Designing a minibinder for cyclic pyranopterin monophosphate synthase

This site on cyclic pyranopterin monophosphate synthase poses a mixed chemical problem. A helix exposes greasy side chains between charged ones, with a polar loop on one side and a strand on the other. A binder has to cover the nonpolar surface while leaving nearby polar groups either a partner or access to water.

Target sequence: MSSRQPPNPPDPESSENAPSALTHLDGQGTARMVDVGHKADTERVAVADGRILMNTETFAAIRDGLVKKGDVLTVARIAGIMAAKRTSELIPLCHPLPLTHIDVDLELDTSASAVNIRATARTTGKTGVEMEALTAVSVAALTIYDMAKALDREMQIEGIHLLEKRGGKSGDYRANDF

Starting binder, 63 residues: MSEKVKKYLEELVELMDRLGFSDEDKEEIKKAFLKEAKKSGGNPSKKAFYKLFGDQISKHLNR

Modelled complex:
């Protein structure tokens, strides 16, 4: 399978055979299957976007720090970070991944009466971190809704999507800005 | 420490309790927060305090 590589027990780095520069497996047991998991860990990055729309009164209250239970943007940032680290608990087929970085940026958008949310997740490993970034955005948005719902129960979360990913075998991706 | 900083510190501790941080983590974040608050001259606005708070928790969660 995939490219490469491996071993062996005693090594397959010897010249091997497929003209495609990749090698294979030798007949040893499972301990030797190192090669399937042998691929060098690479940096994997995912960026996700989303936003939450609200009436102008609620937007101003968030902007001006008037929400009773605390600073909405700060709490939402933290909630998104914590959720990303627990993505495998929320999305059943996602495996736990050790993130090397996760943060959430929240930006007030006066013209849209919205909070724009962007999460960046990084790991070094063999699996991408798209779901971690998407989960962070989602939970940050839900946290804003929860903290401000007394002011606006009609807030709408929209536009949650993967903006960019880097690393991995399938190559990089960046969504078109629309 | 000033009464303003003491009040914000109480808010920080309460939030960390609600977020489920261990006593060890709370003390570590609290110490980092106080160190950074001291650098800013000890009189930041409420908005600046919350940004500093978020930065210290984010740094802790990324360690």
């Amino acid at each position: 399978m995939s490219s490469r590589q491996p071993p062996n027990p005693p090594d397959p780095e010897s010249s091997e055979n497929a003209p495609s520069a990749l090698t294979h497996l030798d007949g040893q047991g499972t301990a030797r299957m190192v090669d399937v998991g042998h691929k060098a860990d690479t940096e994997r990055v995912a960026v996700a976007d989303g936003r939450i729309l609200m009436n102008t009164e609620t937007f101003a209250a968030i902007r001006d720090g008037l929400v009773k239970k605390g600073d909405v943007l700060t709490v939402a940032r933290i909630a998104g970070i914590m959720a990303a680290k627990r993505t495998s608990e929320l999305i059943p087929l996602c495996h736990p991944l050790p993130l090397t970085h996760i943060d959430v940026d929240l930006e007030l958008d006066t013209s849209a009466s919205a909070v724009n949310i962007r999460a960046t997740a990084r790991t070094t490993g063999k699996t991408g971190v798209e779901m971690e970034a998407l989960t962070a955005v989602s939970v940050a948005a839900l946290t804003i809704y929860d903290m401000a719902k007394a002011l606006d129960r009609e807030m709408q979360i929209e536009g949650i999507h993967l903006l960019e990913k880097r690393g991995g075998k399938s190559g990089d991706y960046r969504a078109n800005d629309f | 420490m000033s009464e303003k900083v003491k009040k914000y510190l109480e808010e920080l501790v309460e939030l960390m309790d609600r977020l489920g941080f261990s006593d060890e983590d709370k003390e570590e974040i609290k110490k980092a927060f106080l160190k950074e608050a001291k650098k800013s001259g000890g009189n930041p606005s409420k908005k600046a305090f919350y940004k500093l708070f978020g930065d210290q928790i984010s740094k802790h969660l990324n360690r």

The target's helix offers V75, I78, A79, I81 and M82, interspersed with T74, R77 and K85. Its loop holds K69, G70 and D71, and its strand runs from T100 to D103. The binder initially meets this surface mostly with its third helix, helped by L19 in its first helix and F21 in a loop. All structures and binding changes described here are computational predictions, not experimental observations. Each round makes its replacements in the current lead, the best design so far, and is judged against it.

Round 1. With S58Q and L61E, the binder ranks worse. Binder S58 hydrogen-bonds to target D103, whereas Q58 bonds to R77 and rests against I81 and D103. E61 keeps the leucine's contact with target I81 and adds a salt bridge to K85. That looks attractive, but a carboxylate beside a nonpolar side chain may lose more in hydration than it gains in pairing. Either replacement could be responsible, and neither is kept.

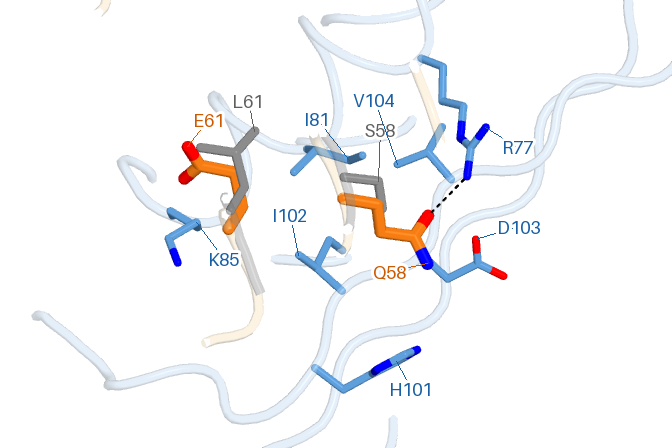
Binder replacements S58Q and L61E near target R77, I81, K85 and D103, with old side chains in gray, new ones in orange and target residues in blue. Throughout, dashed lines are the polar contacts of just the one model drawn; only those that persist from model to model count as bonds in the text.

Round 2. F53Y and I57V together lower the predicted affinity. Binder Y53 keeps the phenylalanine's contact with target T74 and also reaches I78, while V57 still meets I78 with one carbon fewer than isoleucine. The shorter side chain may cover I78 less well, or the new hydroxyl may be poorly accommodated. The starting design remains the lead.

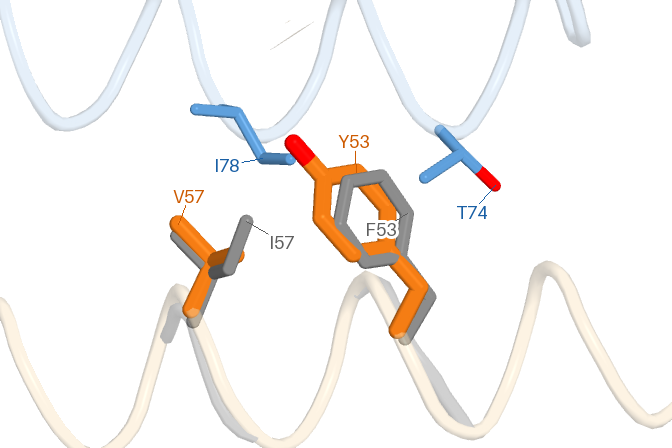
F53Y and I57V on the binder, with target T74 and I78.

Round 3. The binder receives L19F and S58A, and the modelled interaction gets stronger. Binder L19 rested only against target I78, but F19 spreads across V75, I78, A79 and M82, a nonpolar patch well suited to a broad aromatic ring. A58 gives up the hydrogen bond to target D103 and only grazes its surroundings. The ring is the likelier source of the gain, although the two are not tested separately. Both are carried forward.

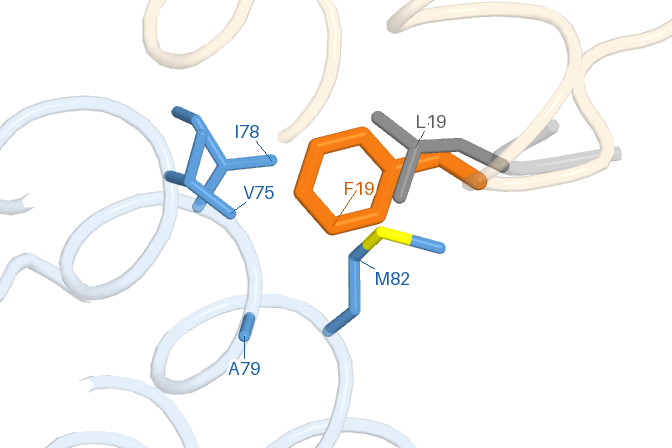
Binder L19F beside target V75, I78, A79 and M82.

Round 4. After R18K and N62K, predicted affinity is much lower. Binder residue 18 only brushes target K69, before and after. The clearer change is at 62, where asparagine hydrogen-bonds to the backbone of target I102 and lysine keeps the contact without the bond. A short amide suits an exposed strand backbone, so losing it plausibly explains much of the drop. The pair is discarded.

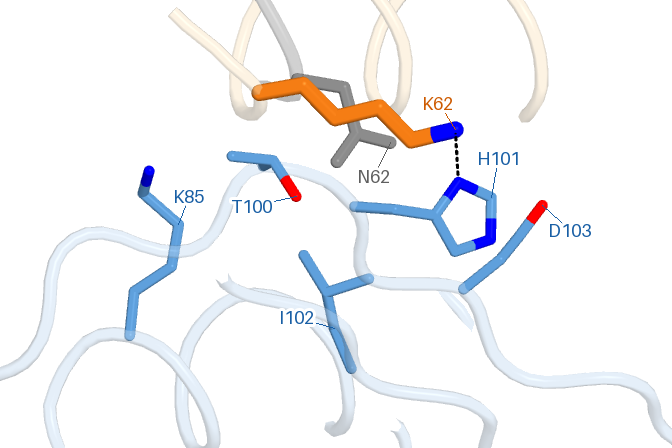
Binder N62K with target K85 and the strand from T100 to D103.

Round 5. Y50N combined with F53A ranks better. Binder Y50 lay against target D71 and T74. The smaller N50 stays against D71, adds a hydrogen bond to it and preserves the backbone hydrogen bond with T74. A53 loses the phenylalanine's contact with T74, and binder N62 now also touches target H101. This polar end of the site may prefer a compact hydrogen-bonding partner to aromatic bulk, but the credit belongs to the pair. The current lead now carries L19F, Y50N, F53A and S58A.

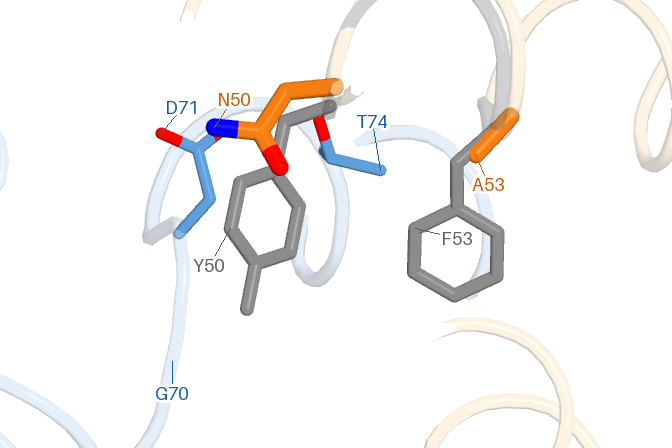
Y50N and F53A on the binder, alongside target G70, D71 and T74.

Round 6. G54S with I57T weakens the modelled interaction. Binder G54 has only glancing contact with the target, while S54 touches T74 and hydrogen-bonds to R77. T57 still meets target I78, but it brings a hydroxyl to a place that held only hydrocarbon. That mismatch could outweigh the new bond, and the lead is unchanged.

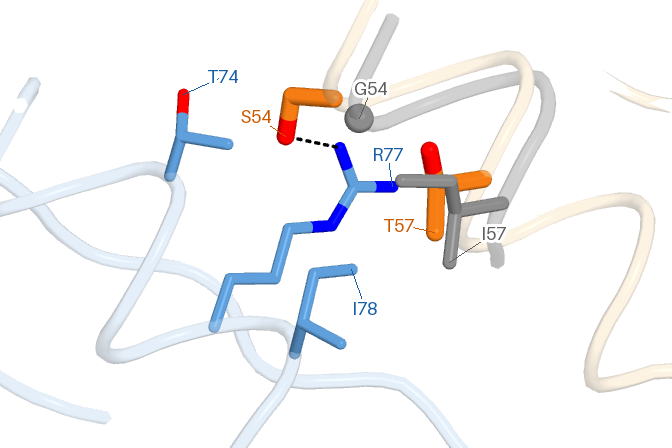
Binder G54S and I57T facing target T74, R77 and I78.

Round 7. Pairing S40Y with I57T gives lower predicted affinity. Binder position 40, in the second helix, makes no lasting contact with the target as either serine or tyrosine. T57 again takes the isoleucine's place against target I78. A second loss involving this replacement suggests that the smaller, more polar threonine is a poor partner for I78. Neither change is retained.

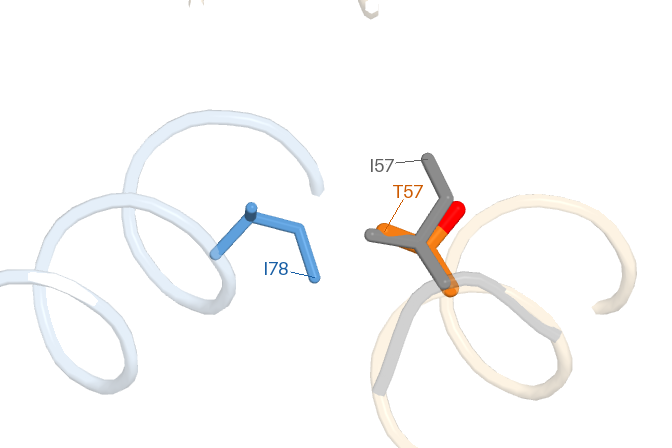
Binder I57T next to target I78.

Round 8. The design with Y8Q and I57T ranks far worse. Binder position 8, in the first helix, stays clear of the target with either side chain. T57 touches target I78 as before, and binder F21 gains a contact with M82. Threonine is again the common factor, but the contacts do not explain why this loss is so large. The lead stands.

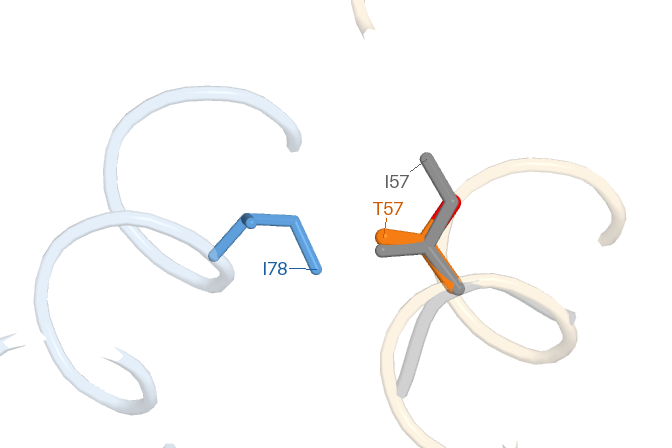
The I57T replacement on the binder, shown with target I78.

Round 9. K51Q and G54S leave predicted affinity about the same. Binder residue 51 only skims target R77 as lysine or glutamine, so removing its positive charge alters little at the interface. S54 again touches T74 and hydrogen-bonds to R77. An exposed hydrogen bond often just replaces one made to water, which may be why no benefit appears. The pair is not adopted.

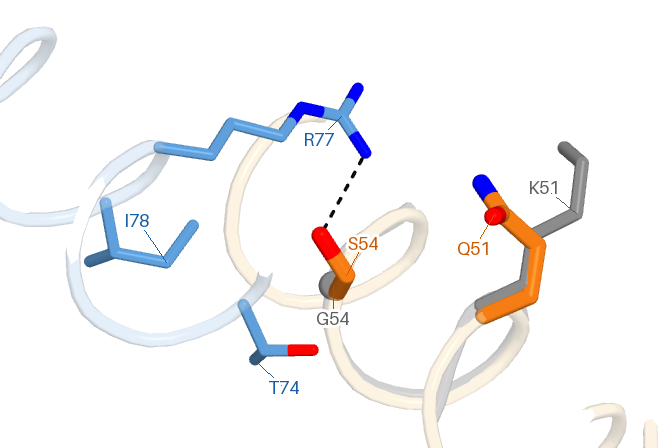
K51Q and G54S on the binder, near target T74, R77 and I78.

Round 10. With Y8Q and G54S, the ranking is essentially unchanged, and the lead stays. Binder Q8, like the tyrosine, is away from the interface, and S54 repeats its contacts with target T74 and R77. This round is useful as a comparison. Each of these replacements accompanied I57T in a loss, yet together they are tolerated, which points to T57 as the main liability in rounds 6 and 8.

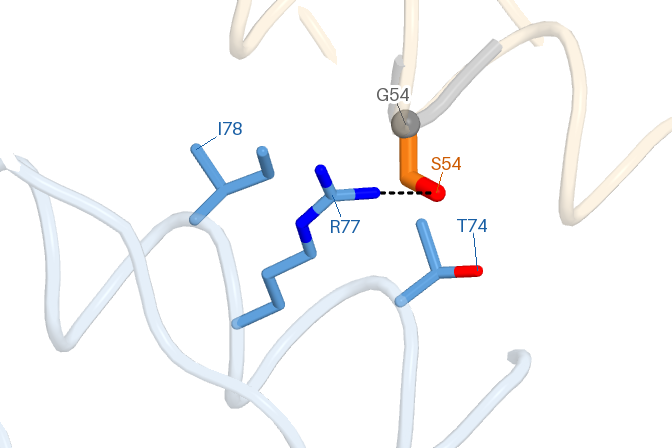
Binder G54S with target T74, R77 and I78.

Round 11. D17S plus G54S makes no appreciable difference to the modelled interaction. Binder position 17, in the first helix, has no persistent target contact before or after, and S54 once more bonds to target R77. Having given the same result with three different partners, serine at 54 looks acceptable but no more useful than glycine. Neither replacement is kept.

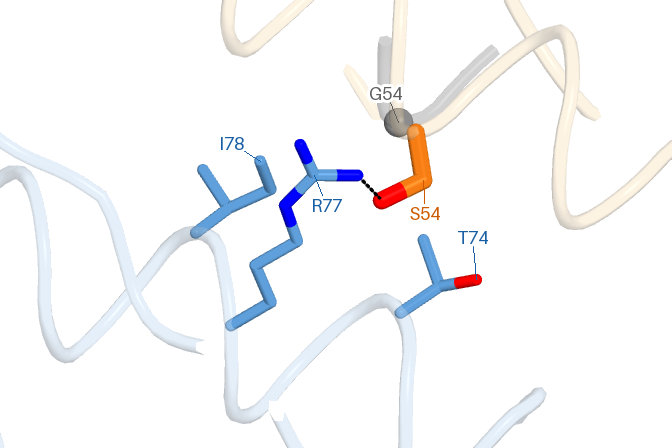
Target T74, R77 and I78 around the binder's G54S replacement.

Round 12. A binder carrying F19M and I57L ranks about level with the current lead. M19 still covers target V75, I78 and M82, though it misses A79, and L57 maintains the isoleucine's contact with I78. Both are sizeable nonpolar side chains, so these positions seem to allow some variation in shape if reach and greasiness are preserved. The lead keeps F19 and I57.

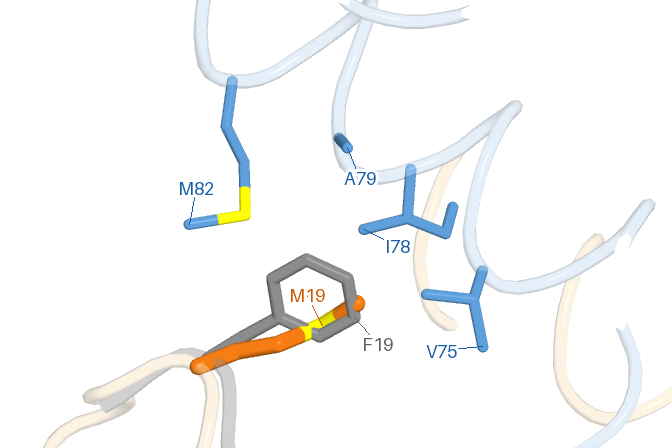
Binder F19M against target V75, I78, A79 and M82.

Round 13. N50E and L61I make the modelled interaction much weaker. Binder E50 loses the asparagine's hydrogen bond to target D71 and puts a negative charge beside that aspartate, so repulsion is a likely cause. I61 still touches target I81 and lies against K85, but the leucine's backbone hydrogen bond with K85 is gone. Both changes may contribute, and both are dropped.

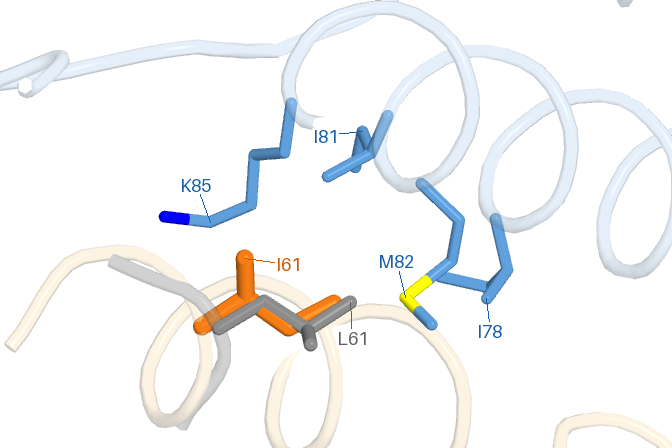
Binder L61I near target I78, I81, M82 and K85.

Round 14. Predicted affinity falls sharply with R18G and N62L. In the current lead, binder R18 hydrogen-bonds to the backbone of target K69, which glycine cannot reach. L62 lies against target L99, H101 and I102, but its side chain cannot make the asparagine's backbone bond. Binder N50 also loses contacts with D71 and T74, and L61 leaves I81. Removing polar anchors at both ends may have let the binder shift. The lead is retained.

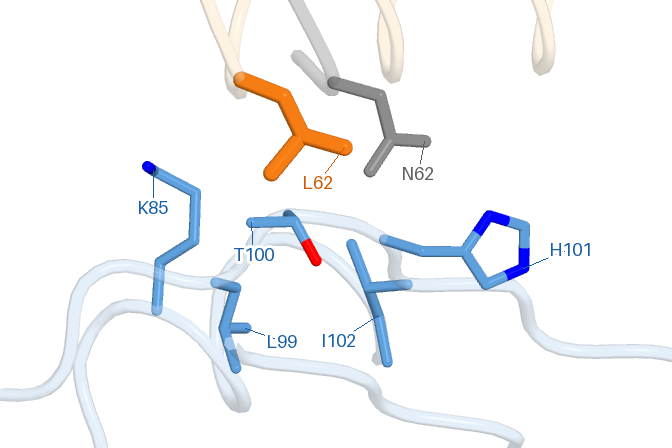
Binder N62L with target K85, L99, T100, H101 and I102.

Round 15. F19I together with L61I ranks worse. Of the target patch that binder F19 covered, I19 reaches only M82. Isoleucine is nonpolar, but it branches close to the backbone and lacks the reach of phenylalanine or methionine. I61 touches target I81 and K85 and this time keeps the backbone hydrogen bond, so the lost coverage at 19 is the more evident explanation. Neither is carried forward.

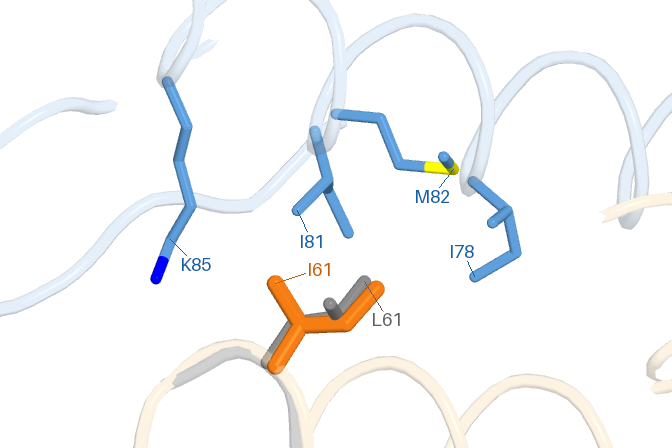
The binder's L61I replacement, with target I78, I81, M82 and K85.

Round 16. With F19V and G54K, the design ranks far worse. The model cannot place this binder reliably, so there are no new contacts to interpret. Valine is probably too short to span the patch under binder F19, and lysine at 54 would add bulk and positive charge near target R77. Both explanations are conjecture, and the lead is unchanged.

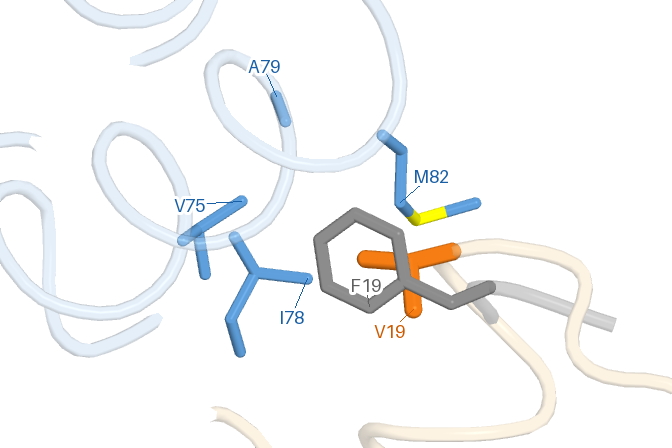
Binder F19V shown with target V75, I78, A79 and M82.

Round 17. N50S and I57A give much lower predicted affinity and are not kept. Binder S50 preserves the asparagine's hydrogen bonds with target D71 and T74. A57 still touches target I78, but a methyl group can bury much less of it than isoleucine does. The losses with valine and threonine at 57 suggest this is the main cause, although a cost from serine cannot be excluded.

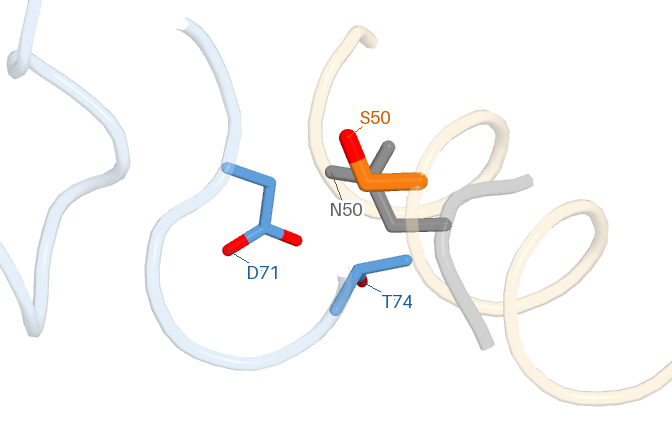
Binder N50S beside target D71 and T74.

The best design overall is the lead from round 5, carrying L19F, Y50N, F53A and S58A. It ranks far better than the starting binder, and its interface is predicted with confidence.

Final sequence: MSEKVKKYLEELVELMDRFGFSDEDKEEIKKAFLKEAKKSGGNPSKKAFNKLAGDQIAKHLNR

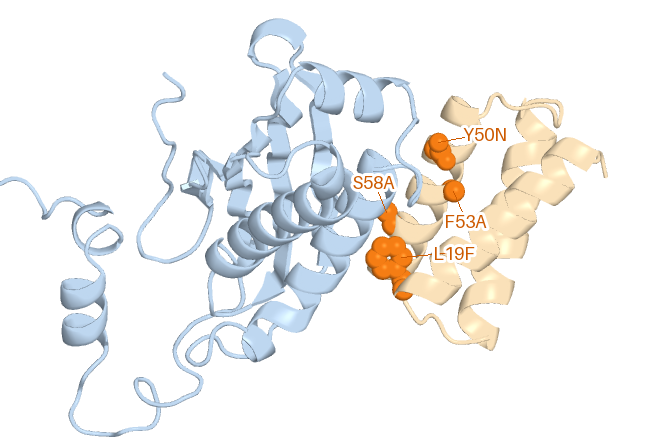
The final complex, with the target in pale blue, the binder in pale orange and side chains that differ from the start as orange spheres.

For this target, the predictions favor a well-filled nonpolar center with polar anchors at its edges. Binder position 19 needs a long or broad hydrophobic side chain, phenylalanine or perhaps methionine, over target V75, I78 and M82. Position 57 suits isoleucine or leucine against I78, and 61 does best as leucine against I81. Designs with isoleucine or valine at 19, or with smaller or more polar residues at 57, rank worse.

At the edges, the predictions favor binder N50, a neutral hydrogen-bond partner for target D71, and argue against an acid there. They also favor keeping N62 for the backbone of target I102 and R18 for that of K69, though those two were only ever replaced together. Binder D55 forms a salt bridge with target R77 but was never varied, and alanine suffices at 53 and 58. Because every round changed two residues, these preferences are inferences. They suggest securing the nonpolar coverage and existing anchors first, since extra polar contacts to target R77 and K85 bring no predicted gain in the combinations tried.